The target is a LuxR family transcriptional regulator from Alicyclobacillus ferrooxydans, or possibly one domain of it.

Target sequence: MKYQEQKTQAGVYHIKNKRNQLSFVDSTRNINTIQRQRFMLEHHTHPNKSLQADWDKFGADAFAFEVLEILEKEPDEYYDLKGSLKKLKEKWVQQLQPVGHTGY

Starting nanobody, numbered sequentially along the chain: DVQLVESGGGLVQPGGSLRLSCAYSGSGLSIARVDWYRQAPGKERELVAGIGLELFSSADSTNYADSVKGRFTISRDSAKNTVYLQMNSLKPEDTAVYYCNARLLPYTPGPDYWGQGTQVTVSS

Here is the predicted structure of the unmutated complex.
Amino acid sequence: MKYQEQKTQAGVYHIKNKRNQLSFVDSTRNINTIQRQRFMLEHHTHPNKSLQADWDKFGADAFAFEVLEILEKEPDEYYDLKGSLKKLKEKWVQQLQPVGHTGY
Amino acid sequence: DVQLVESGGGLVQPGGSLRLSCAYSGSGLSIARVDWYRQAPGKERELVAGIGLELFSSADSTNYADSVKGRFTISRDSAKNTVYLQMNSLKPEDTAVYYCNARLLPYTPGPDYWGQGTQVTVSS
Repeated sequence: MKYQEQKTQAGVYHIKNKRNQLSFVDSTRNINTIQRQRFMLEHHTHPNKSLQADWDKFGADAFAFEVLEILEKEPDEYYDLKGSLKKLKEKWVQQLQPVGHTGY
Repeated sequence: DVQLVESGGGLVQPGGSLRLSCAYSGSGLSIARVDWYRQAPGKERELVAGIGLELFSSADSTNYADSVKGRFTISRDSAKNTVYLQMNSLKPEDTAVYYCNARLLPYTPGPDYWGQGTQVTVSS
């Protein structure tokens, strides 16, 4: 199976617990995979155990999924996608993290 | 092209209120996320509040910096292509130039769109 013909957009998203305002902030090379995050939570198989525990405790309606920013690709010959996504994720973690709390 | 116009800034006494507006226009665009940032003299620009579309519902998702939580409210009027920042119980430390930033998702990957900013001054 080849990669899908649709254009892929890399970026940063979060899954926000509306009850405690904590966020699971993560980057992805393809924002279409965010549906897989929801699928894993619904089926109790998400690799982030603290996020899964709160999902199971508070229910799906307590959580919001949101794309925060699409990574703008540079047009040059050399492009560090992994490093760029890491920097973008770190920016959003810093901006969204409540004072005195560690997110998921 | 997307154009953003901030308005509603001004001079206000401590404890006062202001309502900022970020009006956006352009080709029939779906604004996925609008963030308000502020920058005080000598400081880095910081996120104040944001509003974005939830992926799996028709609801808006909002977020606030801890320093403004409970005092500021962000809202969207999609019919007017405008995002509002209601600022209550203003303090001198809220003095800054306030900028709105818009991102078009998923249709227009690319640079952020920024307004020119509106000055908010909280002083007696």

All structures and binding outcomes described here are computed predictions, not measurements.

Phe56Gln, in the nanobody's CDR2, is a large predicted loss for binding relative to the starting design. Phe56 lies against target Gln35, Arg38 and Phe65, whereas the variant has no reliable bound structure. A flexible, polar amide is probably a poor substitute for a broad ring on this surface.

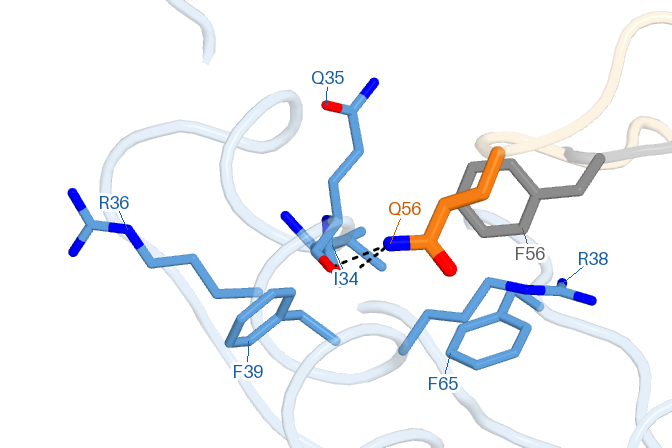
Phe56Gln near target Ile34, Gln35, Arg38 and Phe65, with the old side chain gray, the new one orange and target residues blue. Here and below, any dashes link polar atoms that lie close in one sampled model; the description keeps to bonds found in a majority of the models.

The neighboring Leu55Asn change seems to hurt predicted binding badly. Leu55 nestles among target Ile34, Phe65, Glu66 and Val67, and its backbone hydrogen-bonds to that of Phe65. With asparagine, the complex cannot be modelled convincingly, plausibly because a polar group of similar size is costly to bury in this largely hydrophobic patch.

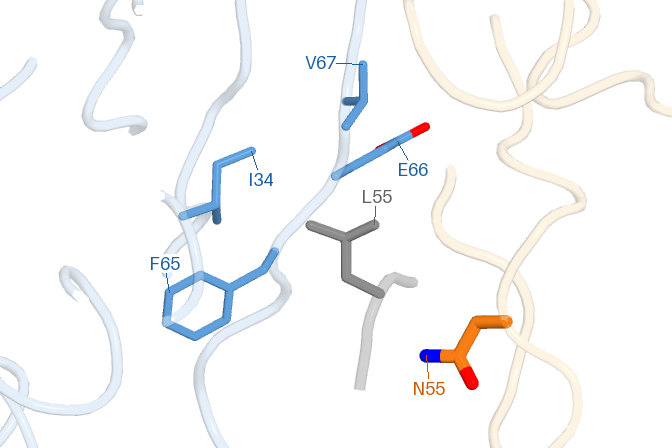
Leu55Asn overlaid on the earlier pose, with target Ile34, Phe65, Glu66 and Val67.

Leu55Gly is probably a much worse binder by prediction, and its placement is also uncertain. Glycine could still make the backbone hydrogen bond but has no side chain to fill the patch, which suggests that nonpolar bulk itself is needed.

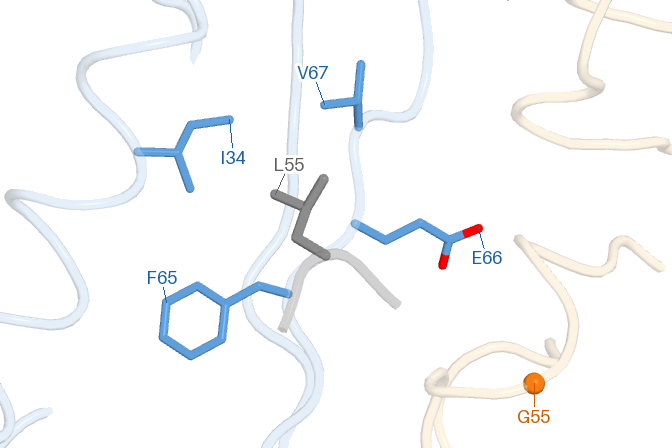
Leu55Gly overlaid on the earlier pose, with target Ile34, Phe65, Glu66 and Val67.

The model estimates that Leu53Arg in CDR2, together with Leu104Pro in CDR3, boosts binding, and this variant replaces the starting design as the incumbent. Position 53 only grazes target Phe65 and Glu66 before and after, and position 104 makes no lasting contact. Elsewhere, binder Phe56 now reaches target Ile34, and binder Tyr107 rests on Ile31 and hydrogen-bonds to Asn32, while binder Ser61 loses its hydrogen bond to Glu66. The swaps may act through loop shape, but this variant cannot separate their effects.

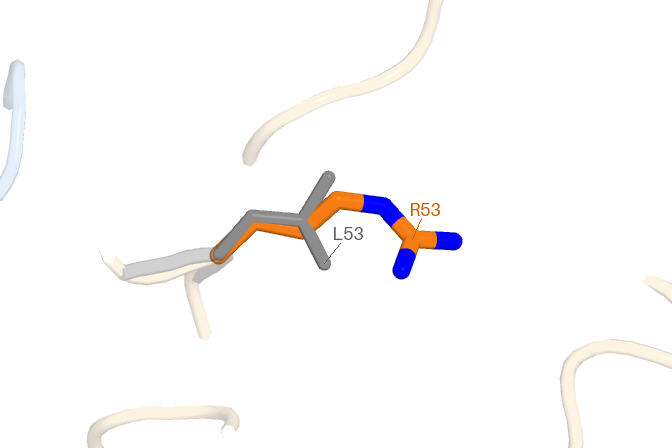
Leu53Arg, with no target residue close enough to draw.

Relative to the incumbent, Arg103His in CDR3 seems to leave predicted complex formation about the same, and it is not retained. Arg103 touches target Glu69 and Trp92 and forms a salt bridge with Glu69, but also lies near the positive Lys91. Histidine keeps only the packing on Glu69, and the bond from binder Ser61 to target Glu66 returns. Lost attraction and relieved repulsion may roughly cancel.

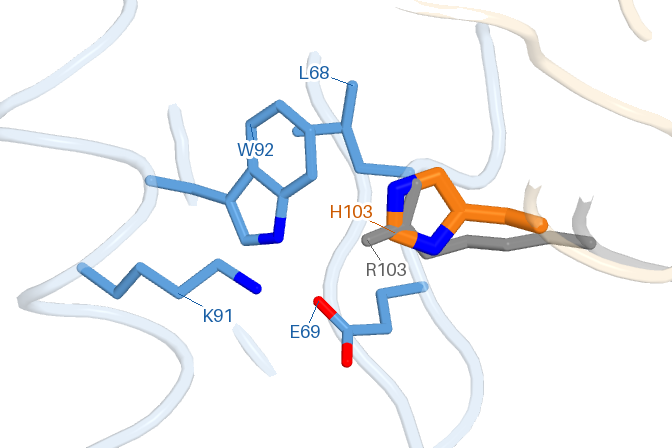
Arg103His with target Leu68, Glu69, Lys91 and Trp92.

Leu55Asn with Phe56Tyr is a large predicted loss for binding. The two original side chains cover the target from Ile34 and Arg38 across to Val67, but the variant finds no dependable position. Asn55 is already damaging alone, so little can be concluded about tyrosine.

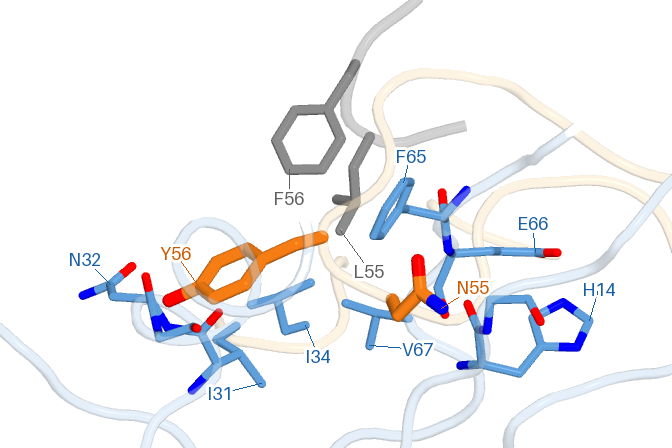
Phe56Tyr and Leu55Asn overlaid on the earlier pose, near target Ile31, Ile34, Phe65 and Val67.

The Arg53Leu reversion seems to hurt predicted binding severely, leaving no credible complex. Arginine therefore matters when Pro104 is present, although the starting design accommodates Leu53 alongside Leu104. Its faint contacts with target Phe65 and Glu66 do not explain so large an effect; attraction to the acidic Glu66 or support for the CDR2 loop are possibilities.

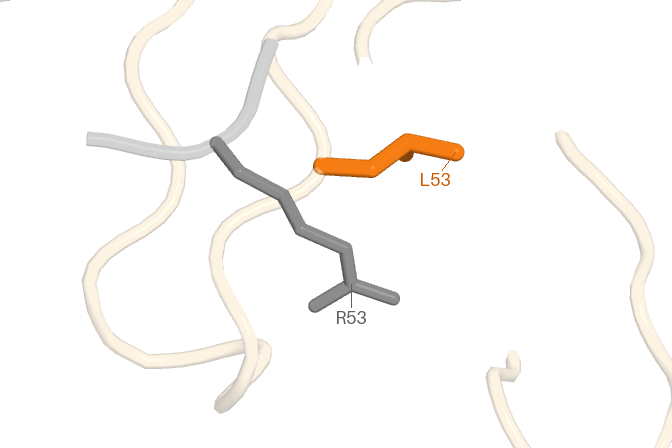
Arg53Leu overlaid on the earlier pose, with no target residue close enough to draw.

Phe56Ile with Tyr107Pro is probably a worse binder, as modelled. Ile56 just brushes target Arg38, where the ring also covered Ile34, Gln35 and Phe65. Pro107, which has neither a hydroxyl nor a backbone NH, gives up the hydrogen bonds to target Gln9 and Asn32 and the packing on Ile31 and Asn32. Binder Leu55 also slips off Glu66. New contacts from binder Ser61 to Glu66 and Pro106 to Ile70 apparently do not compensate, and either swap could be responsible.

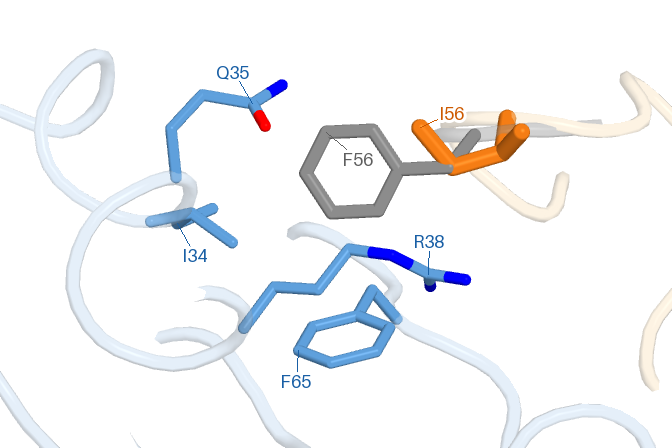
Phe56Ile with target Ile34, Gln35, Arg38 and Phe65.

The model estimates that Leu55Lys with Thr108Leu greatly diminishes binding. Thr108, in CDR3, only skims target Gln9, whereas Leu55 is well embedded. The variant's structure is too uncertain to assign contacts, but a charge in the hydrophobic patch is the likelier cause.

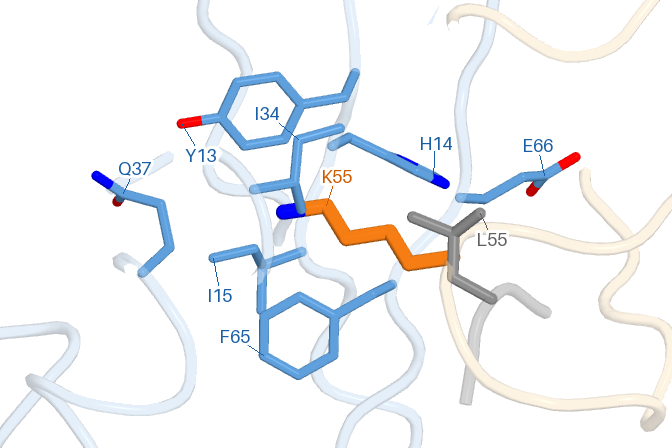
Leu55Lys overlaid on the earlier pose, near target Ile15, Ile34, Phe65 and Glu66.

Relative to the incumbent, Gly52Arg with Phe56Val seems to strongly disfavor complex formation, and no trustworthy arrangement is predicted. Gly52 in CDR2 hydrogen-bonds through its backbone to target Glu66, an approach that a long side chain might obstruct. Valine, meanwhile, is probably too short to span the surface under Phe56.

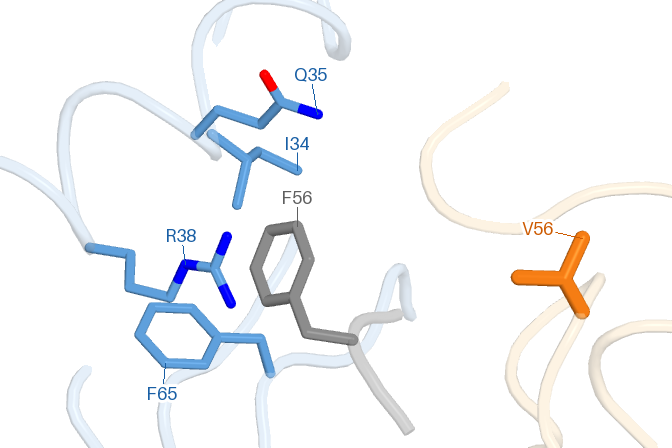
Phe56Val overlaid on the earlier pose, with target Ile34, Gln35, Arg38 and Phe65.

Leu105Ile with Gly110Arg, both in CDR3, is a predicted gain for binding, and both swaps join the incumbent. Position 105 has no persistent target contact in either form, Arg110 loses glycine's slight touch on target Glu72, and binder Phe56 no longer packs against Ile34. These contacts do not account for the improvement. Added positive charge might suit the target's acidic Glu69 and Glu72, but neither swap is tested alone.

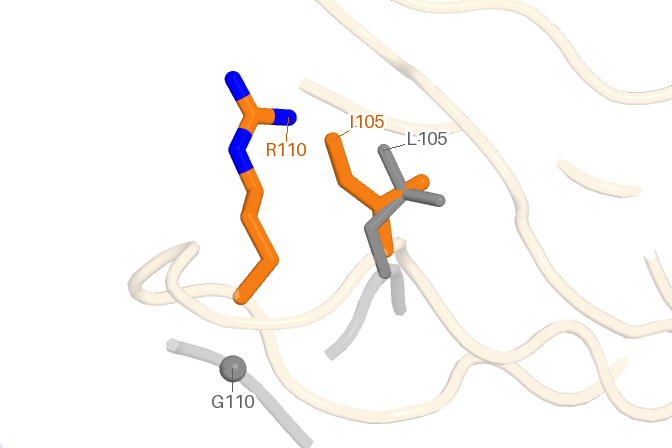
Gly110Arg and Leu105Ile, with no target residue close enough to draw.

The Arg53Phe change seems to hurt predicted binding greatly, with no well-defined complex in place of arginine's glancing approach to target Phe65 and Glu66. Since phenylalanine fares like leucine, size alone appears insufficient, and arginine's charge or hydrogen-bonding ability may be what counts.

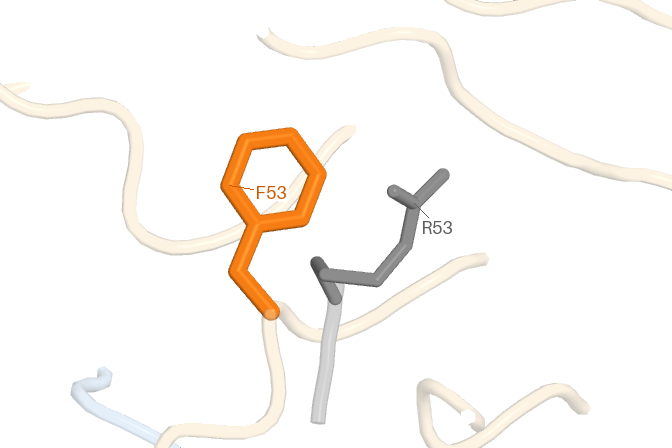
Arg53Phe, with no target residue close enough to draw.

Gly52Asp with Leu55Ala is probably a far worse binder, and the prediction does not settle on a binding mode. Aspartate would put a negative charge beside target Glu66, the partner of the Gly52 backbone, while alanine would leave much of leucine's space empty. Either could suffice.

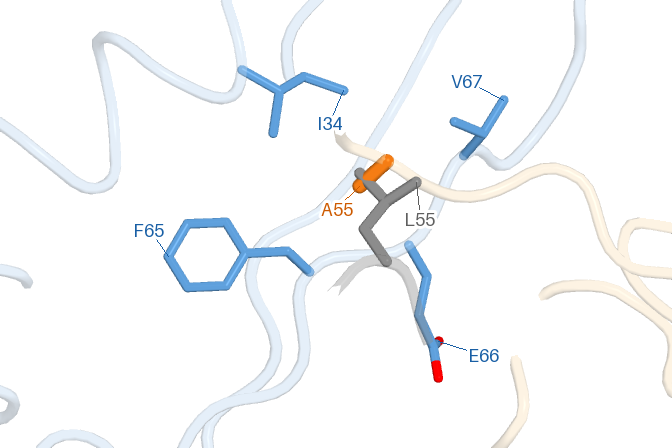
Leu55Ala with target Ile34, Phe65, Glu66 and Val67.

The model estimates that Gly52Arg with Glu54Asp sharply diminishes binding, and the variant's contacts cannot be established. Glu54 in CDR2 forms a salt bridge with target Lys18 and lies against Ala64; aspartate keeps the charge but shortens its reach. Crowding at position 52 would fit every variant that replaces this glycine, though each also carries a second swap.

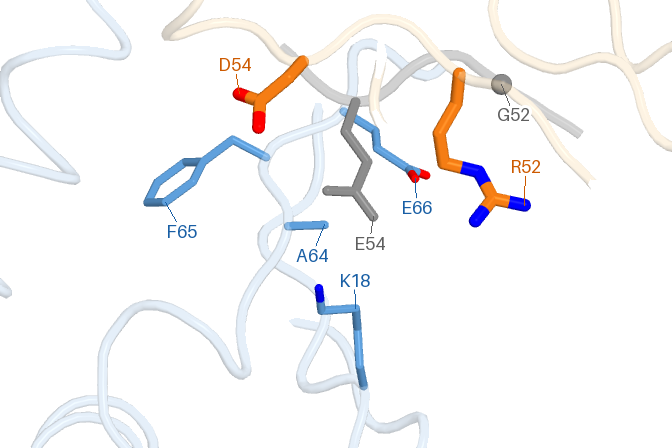
Glu54Asp and Gly52Arg with target Lys18, Ala64, Phe65 and Glu66.

Relative to the incumbent, Arg33Asn with Phe56Ile seems to strongly disfavor predicted complex formation. Arg33, in CDR1, makes a salt bridge with target Glu66 and leans on Leu68 and Trp92, a role that short, neutral asparagine is unlikely to fill. With the Phe56 ring also gone, no convincing complex remains, and the two effects cannot be separated.

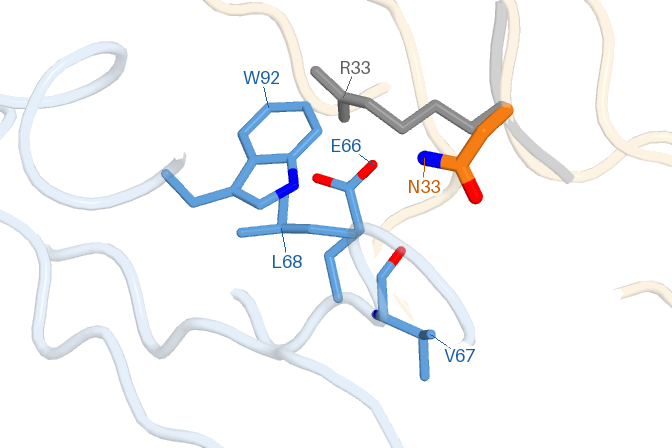
Arg33Asn overlaid on the earlier pose, with target Glu66, Val67, Leu68 and Trp92.

Ile51Met with Phe56Ile is a large predicted loss for binding, without a reliable bound structure. Ile51 hardly contacts target Glu66, so methionine would more likely act on the base of CDR2. Removing the ring from target Gln35, Arg38 and Phe65 is a plausible cause, although Ile56 does permit a complex in the earlier Pro107 variant.

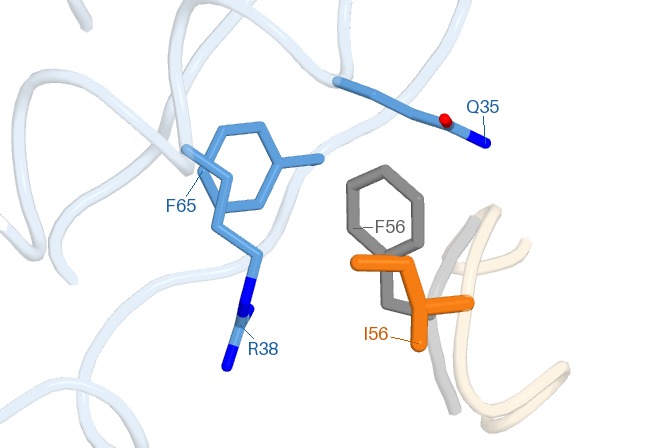
Phe56Ile with target Gln35, Arg38 and Phe65.

The paired Arg53Leu and Pro104Leu change seems to hurt predicted binding badly, and the nanobody's position becomes indeterminate. Restoring both starting leucines thus does not rescue the loss of Arg53 in a design carrying Ile105 and Arg110. Neither position has substantial target contact in the incumbent, so the effect is presumably indirect.

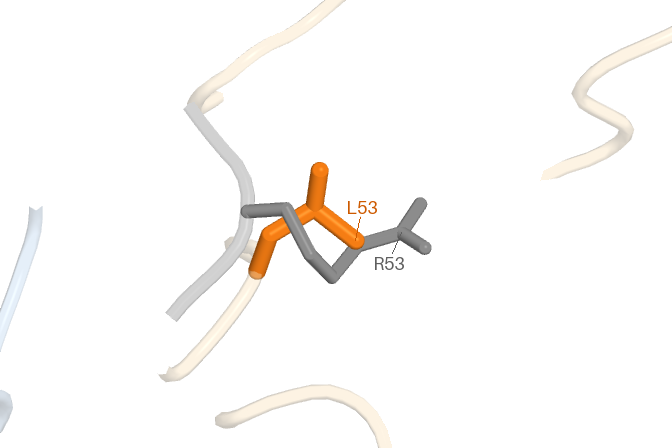
Arg53Leu, with no target residue close enough to draw.

Ser58Pro, in CDR2, is probably a better binder by prediction and becomes the incumbent. Neither serine nor proline contacts the target consistently. Proline restricts the backbone, so it may help hold nearby Leu55 and Phe56 in their binding conformation.

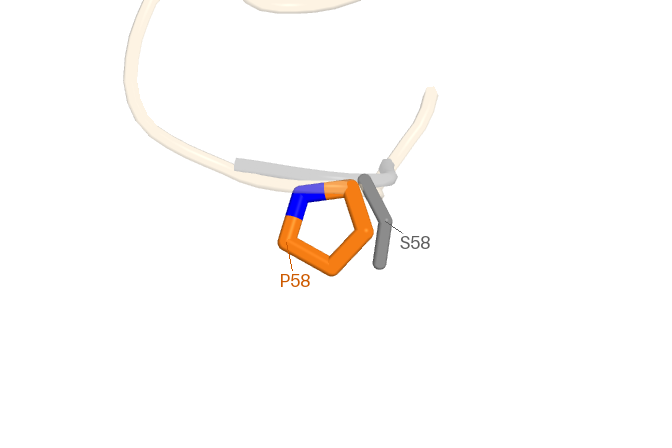
Ser58Pro, with no target residue close enough to draw.

The best design overall carries Leu53Arg, Ser58Pro, Leu104Pro, Leu105Ile and Gly110Arg. Its interface is modelled with confidence, and it is predicted to bind far better than the starting design.

Final sequence: DVQLVESGGGLVQPGGSLRLSCAYSGSGLSIARVDWYRQAPGKERELVAGIGRELFSPADSTNYADSVKGRFTISRDSAKNTVYLQMNSLKPEDTAVYYCNARPIPYTPRPDYWGQGTQVTVSS

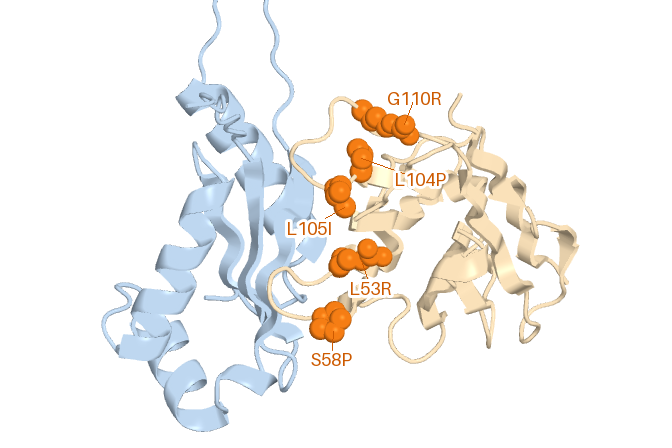
The final complex, with the target pale blue, the nanobody pale orange and the changed side chains as orange spheres.

Against this target, the predictions favor an interface centered on CDR2: a bulky aliphatic Leu55 against target Ile34, Phe65 and Val67, and an aromatic Phe56 across Gln35, Arg38 and Phe65. They also favor keeping binder Arg53, despite its slight contact. With less direct evidence, they support a small Gly52 and a positive Arg33 at target Glu66, a long acidic Glu54 at Lys18, and an aromatic, hydrogen-bonding Tyr107 by Gln9, Ile31 and Asn32. Binder framework residues Leu47, Thr62, Asn63 and Asp66 add contacts that remain untested, while position 103 accepts either arginine or histidine.

The predictions disfavor polar, charged or tiny side chains at binder position 55, loss of the ring at 56, hydrophobic replacements at 53 and, tentatively, added bulk at 52. The predicted gains all come from loop positions with little or no target contact, which favors preserving the contacting residues and tuning the shape and charge of the loops around them.